Engineer: The target is the copper chaperone CopZ from Thermincola: MTSTIFTVEGVACQHCKKAVEMALQTLEGVKNASLNLEAKTVDIEFDPRITNEQRLKDAIKDAGYAVK

The starting design is a 94-residue minibinder: SSLSNKEAVRLAKRHVEAVLKEGKDVDEEVEKFNRELGGEMEEKVREQLKKLARKIVKTPKSKKEEARKEVIKEHKKIGNPYATLFLILLFKLQ

Predicted complex (target, then binder):
């Protein structure tokens, strides 16, 4: 398991937080996804043998949010 | 509320796959999904979700990226994360 943190633009509410977290959880290999609304960061624990950072970023974009 | 993110994803996947792989009616599967969530989507939310979901299902593959952009813009107006989840999975698994 590996962890990474992304800054996510456009997140301002609990709906946004839950939508991003669940979008990441649709990916195989994601163990945990926790978005901090105040910091606008998402902390992701994942298995790098199954997925990768680009796929994580793509999932956030598919939910409608930009990754810095 | 009481369902974890992983549980909600698993439930949504099951209903999206019923639509995409078994040919089940999207309106009926949205209602079933909502009942299993415990009613987390209000009627207004479910009607908007059905409208967008029907549009996605009817979109030919050559136009999927345009439909995705429209759905992304529209689903944020719905303001419900479970509706967003259903739509994301509908695109992802199609």
């Amino acid at each position: 398991m590996t962890s990474t943190i992304f800054t996510v633009e456009g997140v301002a509410c609990q709906h946004c937080k839950k939508a991003v977290e669940m979008a990441l959880q649709t990916l195989e290999g994601v163990k945990n996804a926790s978005l901090n609304l105040e910091a606008k960061t998402v902390d992701i624990e994942f298995d790098p043998r199954i997925t990768n950072e680009q796929r994580l970023k793509d999932a956030i974009k598919d939910a409608g949010y930009a990754v810095k | 509320s009481s369902l974890s993110n992983k549980e909600a994803v698993r439930l949504a996947k099951r209903h999206v796959e019923a639509v995409l792989k078994e040919g089940k009616d999207v309106d009926e599967e949205v209602e079933k999904f909502n009942r299993e969530l415990g009613g987390e989507m209000e009627e207004k939310v479910r009607e908007q979700l059905k409208k967008l979901a029907r549009k996605i299902v009817k979109t030919p593959k050559s136009k999927k990226e345009e439909a995705r952009k429209e759905v992304i813009k529209e689903h944020k107006k719905i303001g419900n994360p479970y509706a967003t989840l259903f739509l994301i999975l509908l695109f992802k698994l199609q």

Where do they meet?

Analyst: Binder helices 1 and 5 cover the target's helical stretch from H15 to T26, centred on M22, while binder helix 4 lies against target D62 through Y65. All structures and outcomes here are computed, not measured. Each trial changes the best binder so far, the incumbent, and is compared with it.

Engineer: The first trial is S62E, at a helix 4 serine with no steady target contact. Should I worry about binding?

Analyst: No, it is predicted to stay about the same. The glutamate finds no partner either, and the incumbent stands.

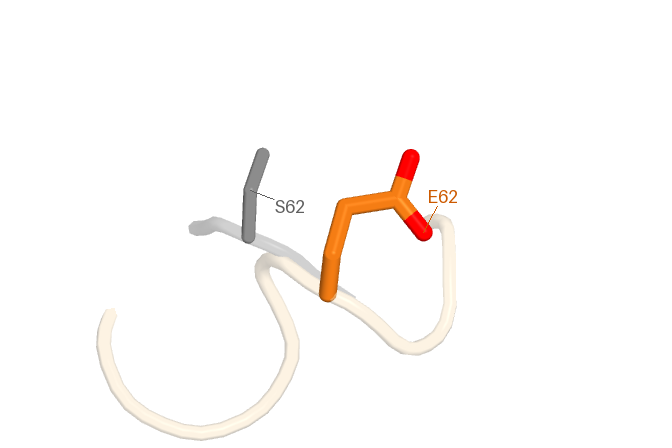
S62E, with no target residue close enough to draw; close-ups show old side chains in gray, new ones in orange and target residues in blue. Here and below, any dashes link polar atoms that lie close in one sampled model; the text counts only contacts that most of the models share.

Engineer: Next is K13Q+L85F. K13 in helix 1 makes no lasting contact, and L85 in helix 5 rests on target M22. Enhancing, neutral or detrimental?

Analyst: Strongly detrimental, by prediction. Q13 grazes target T26 and F85 spreads over M22, A23 and T26, but contacts elsewhere go, including a backbone hydrogen bond to target H15. The ring may crowd the interface, though the two changes aren't separated.

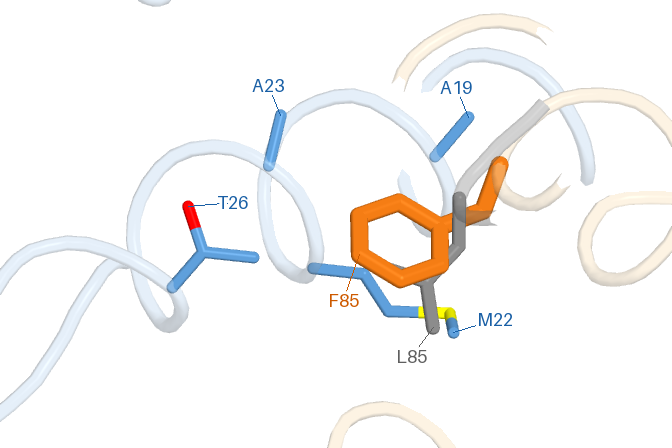
L85F beside target A19, M22, A23 and T26.

Engineer: In helix 1, K6 lies against target Q25 and K31, and V9 against M22, Q25 and T26. Might K6S+V9K bind more poorly?

Analyst: Yes, far poorer binding is expected, and no reliable pose emerges. Putting a long, charged lysine in valine's close-packed place could be costly, but shortening K6 may contribute.

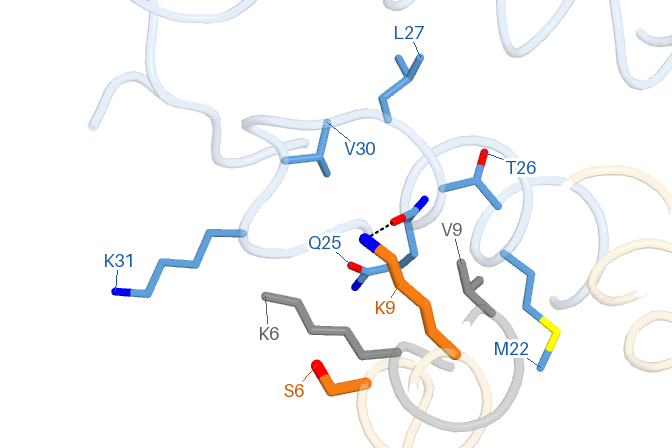
K6S+V9K near target M22, Q25, T26 and K31.

Engineer: A8 in helix 1 only brushes target M22. Should I fear that A8T wrecks binding?

Analyst: No, it should enhance it, and this becomes the incumbent. T8 packs against the methionine, probably filling space that alanine leaves empty. The gain comes although binder P81 loses touch with M22 and binder K92 loses a hydrogen bond to target T26's backbone.

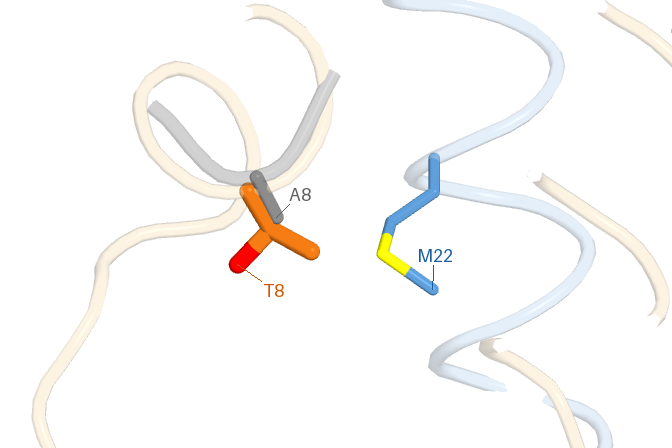
A8T beside target M22.

Engineer: S62E comes up again on this incumbent, where the serine still has no partner. How would you classify it?

Analyst: Neutral in the prediction, so it is dropped. The glutamate again stays clear of the target.

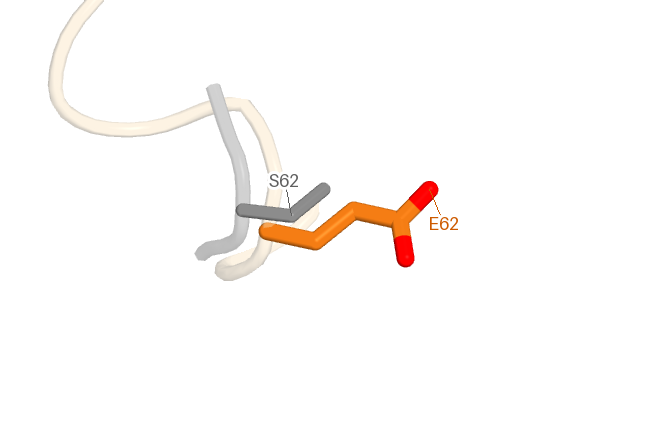
S62E, with no target residue within drawing range.

Engineer: Might V9F bind more poorly, replacing the valine that sits against target M22, Q25 and T26?

Analyst: Yes, it is expected to be much worse, with no dependable placement of the binder. Phenylalanine is hydrophobic too, so size or shape is the likely problem.

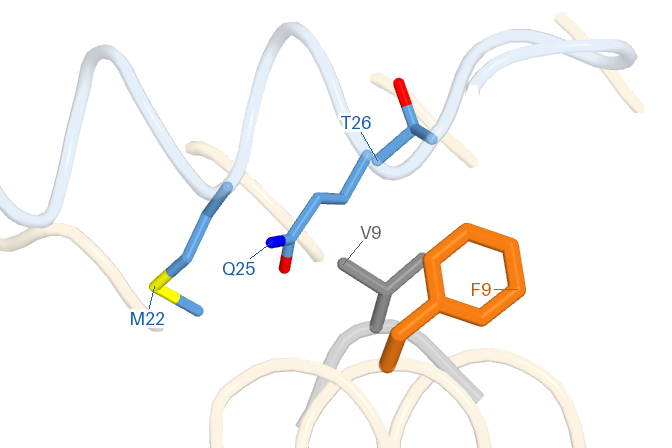
V9F among target M22, Q25 and T26.

Engineer: I72 in helix 4 leans on target D62, and L85 on target M22. Is I72N+L85M cause for concern?

Analyst: Yes, binding is predicted to fall sharply. M85 still meets M22, but N72 hardly reaches D62. Lost nonpolar packing at 72 is a plausible cause, though the flexible methionine could share the blame.

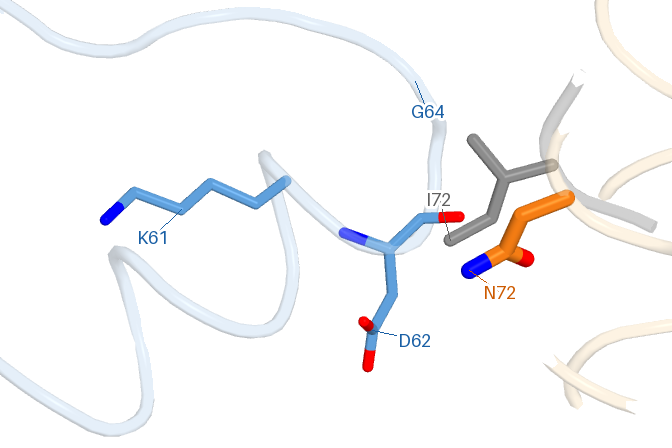
I72N near target K61, D62 and G64.

Engineer: V9Y+Y82L replaces that helix 1 valine and a helix 5 tyrosine lying on target K18 and M22. Which way does it go?

Analyst: The prediction is heavily detrimental, without a trustworthy pose. A ring at 9 probably fits badly, as with V9F, which leaves the effect of Y82L unknown.

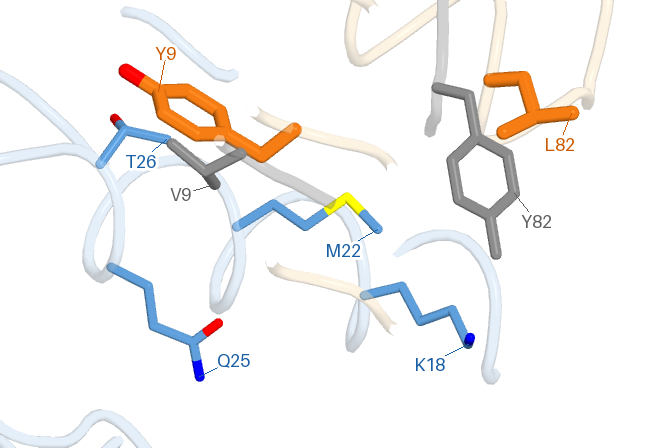
V9Y+Y82L near target K18, M22, Q25 and T26.

Engineer: E17 in helix 1 has no steady hold on the target. Might E17R weaken binding?

Analyst: No, binding should be similar. The arginine is just as uninvolved, which probably explains why reversing the charge matters little. The incumbent stays.

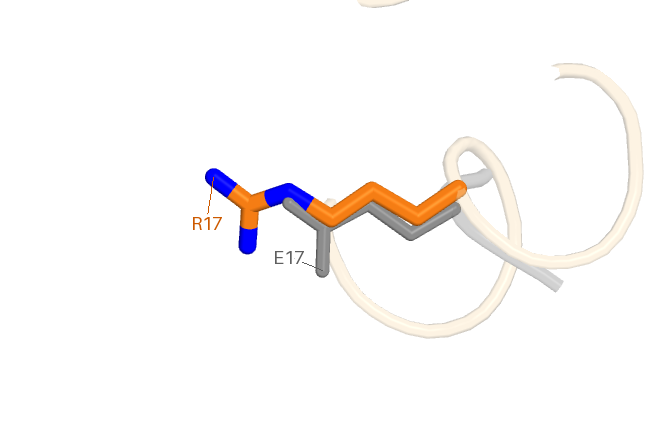
E17R, with no target residue near enough to show.

Engineer: Y82G removes the ring that covers target K18 and M22. Should I be worried?

Analyst: Yes, a large loss is predicted. Glycine scarcely touches M22, and binder N5 loses its hydrogen bond to target K18. The ring likely supplies useful packing surface, and glycine may also loosen the helix.

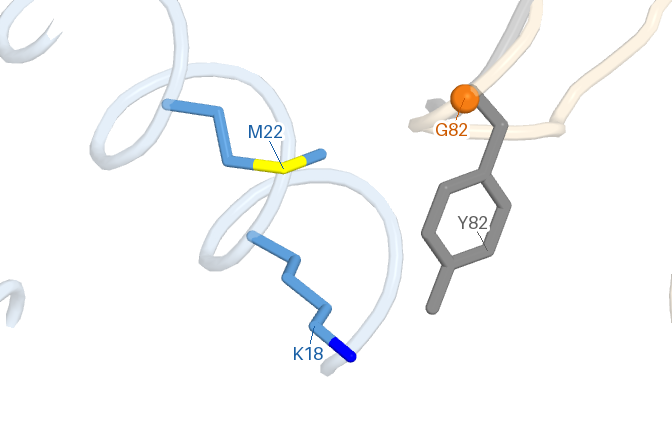
Y82G beside target K18 and M22.

Engineer: P81 in helix 5 contacts target H15, K18 and A19, with L85 on M22. How do you class P81D+L85I?

Analyst: As severely detrimental to predicted binding. D81 hydrogen-bonds to H15 but gives up A19, while I85 keeps M22. Binder Y82 also comes off M22, and N5 loses its bond to K18. One new polar bond apparently can't repay the disrupted packing, whichever change causes it.

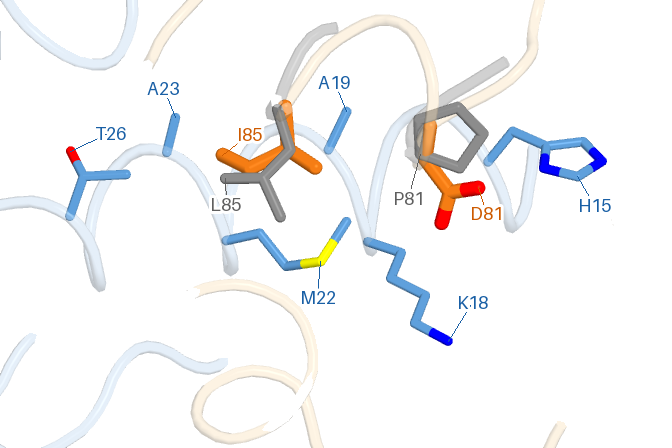
P81D+L85I near target H15, K18, A19 and M22.

Engineer: Binder K64 in helix 4 has no regular target contact, and K92 in helix 5 just skims target T26 and L27. Might K64L+K92R bind more poorly?

Analyst: No, it should bind better, and both changes enter the incumbent. R92 hydrogen-bonds to target T26 and forms a salt bridge with D62, while binder H75 shifts its bond from the backbone of A63 to that of D62. Arginine's broad, charged tip plausibly suits spanning two partners. L64 makes no steady contact, but neither change is tested alone.

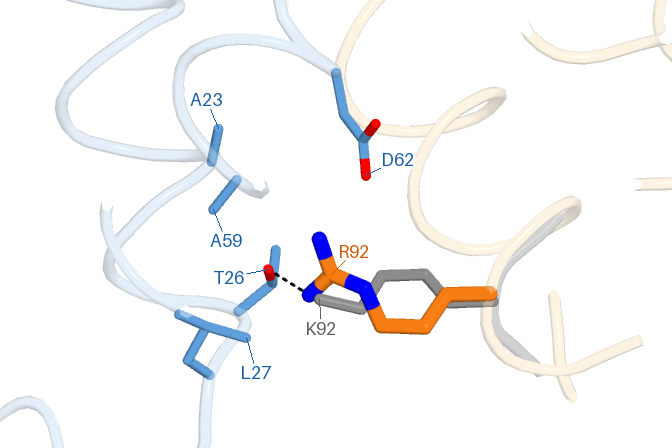
K92R near target T26, L27 and D62.

Engineer: I72K+P81H replaces the isoleucine on target D62 and the proline on H15, K18 and A19. Could that spoil binding?

Analyst: Yes, binding is predicted to worsen. K72 adds a hydrogen bond to target K61's backbone, and H81 bonds to H15 and reaches M22. However, binder Y82 loses both K18 and M22, and T84 loses A63. The histidine may displace its neighbour, though K72 could also be responsible.

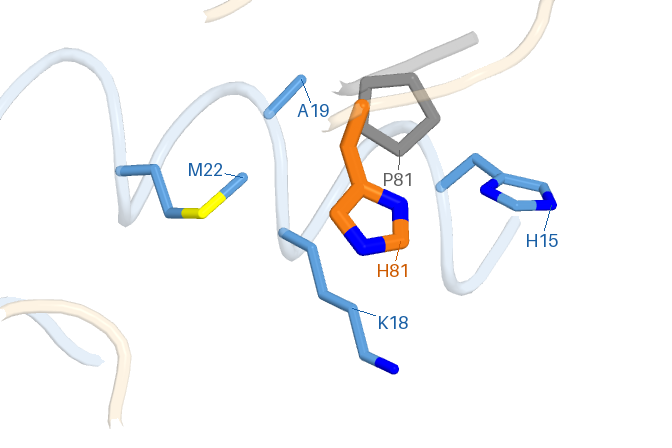
P81H beside target H15, K18, A19 and M22.

Engineer: V9L adds one carbon to the side chain touching target M22, Q25 and T26. Enhancing, neutral or detrimental?

Analyst: Detrimental, by a wide predicted margin. L9 keeps Q25 and T26 but loses M22, and binder K6 stops packing on Q25. Every replacement so far is larger than valine, suggesting a tight space that suits its compact, branched shape.

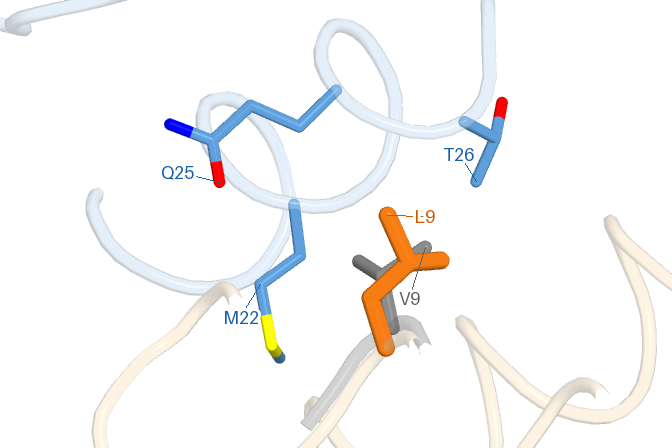
V9L among target M22, Q25 and T26.

Engineer: K76 in helix 4 rests on target G64 and hydrogen-bonds to its backbone. Would you expect K76G to bind less well?

Analyst: No, expected binding is about level, and the incumbent holds. Glycine loses both contacts, so they probably contribute little.

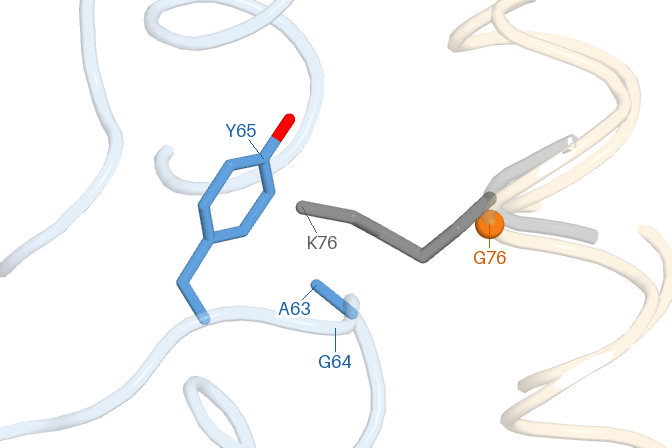
K76G near target A63, G64 and Y65.

Engineer: Next door, H75 bonds to target D62's backbone and packs against A63. Is H75Q something to worry about?

Analyst: No, it should improve binding, and it joins the incumbent. Q75 hydrogen-bonds to the backbones of both D62 and A63, and binder R68 gains a bond to D62's backbone. A flexible amide probably reaches these carbonyls more easily than a rigid ring does.

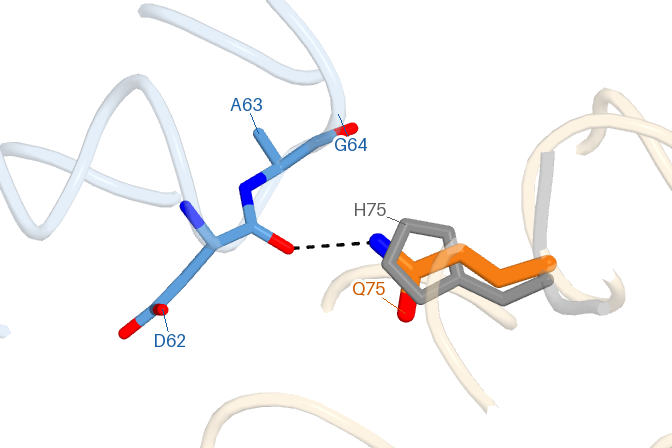
H75Q beside target D62, A63 and G64.

Engineer: Binder K6 now packs against target Q25 and K31, bonding to Q25 and the backbones of V30 and K31. Where does K6A fall?

Analyst: It is predicted to be neutral and isn't kept. Alanine barely reaches Q25, so that network seems dispensable. This points toward V9K as the damaging half of K6S+V9K, though serine isn't tested alone.

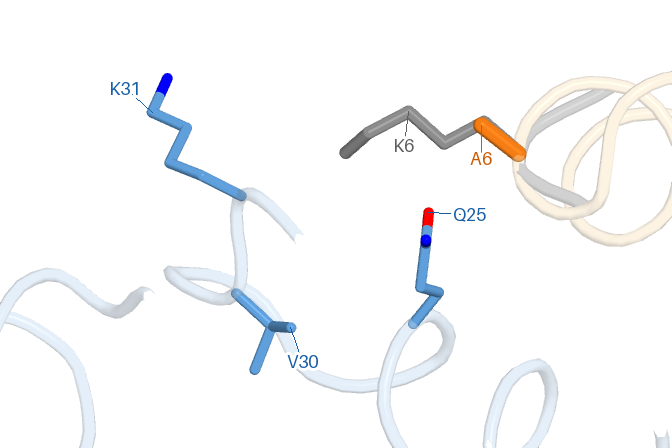
K6A near target Q25, V30 and K31.

Engineer: Might I72M, replacing the isoleucine against target D62, bind more poorly?

Analyst: Yes, poorer binding is expected. M72 still touches D62, but binder R68 and Q75 lose their bonds to its backbone, and I88 loses target A23. Isoleucine's stiffer, branched shape may hold these neighbours in place, which would also fit the trials containing I72N and I72K.

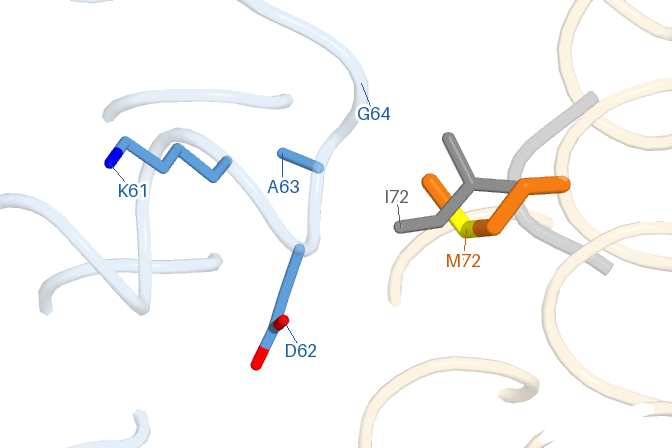
I72M near target K61, D62, A63 and G64.

Engineer: K76Q replaces the lysine that packs and bonds at target G64. Should that worry me?

Analyst: No, predicted binding hardly moves, so the incumbent remains. Glutamine keeps both contacts, and since glycine does about as well without them, the position looks tolerant.

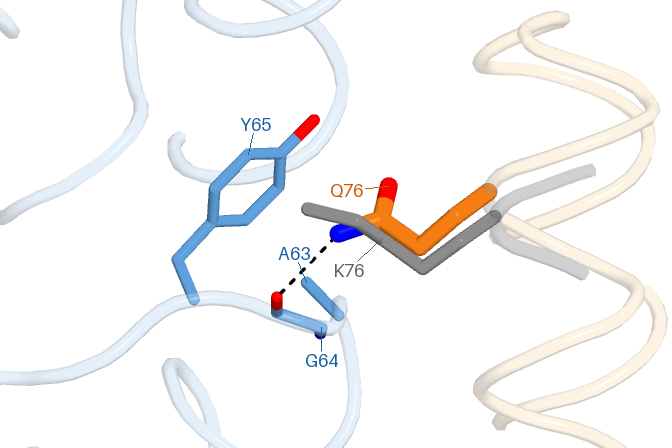
K76Q near target A63, G64 and Y65.

Engineer: Which design comes out best overall?

Analyst: The one carrying A8T+K64L+H75Q+K92R, predicted to bind far better than the start, with a confidently modelled interface. Its sequence is: SSLSNKETVRLAKRHVEAVLKEGKDVDEEVEKFNRELGGEMEEKVREQLKKLARKIVKTPKSKLEEARKEVIKEQKKIGNPYATLFLILLFRLQ

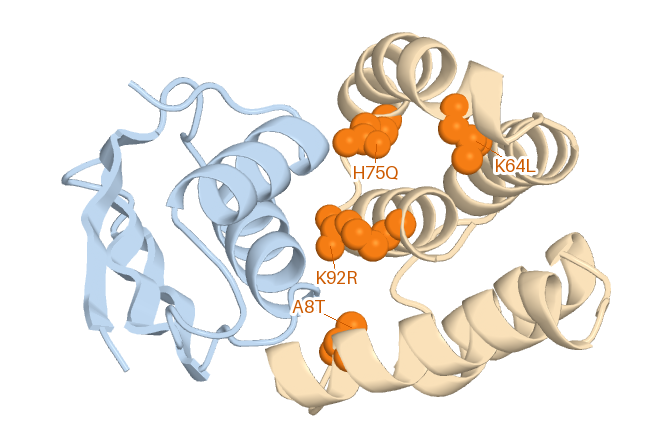
The whole final complex, with the target pale blue, the binder pale orange and side chains that differ from the start as orange spheres.

Engineer: So what does this target want from a binder?

Analyst: The predictions favor close packing around target M22: threonine at binder position 8, compact valine at 9 and tyrosine's broad ring at 82. Keeping P81 and L85 looks prudent, though their replacements always come with other changes. Around target D62 and A63, they favor isoleucine at 72, glutamine at 75 to bond to the backbone, and probably arginine at 92 to link T26 with D62, alongside R68's salt bridge.

Binder positions 6, 17, 62 and 76 tolerate the single changes tried. The predictions argue against enlarging V9, stripping Y82, swapping out I72, or gaining new contacts at the expense of the existing packing on target M22.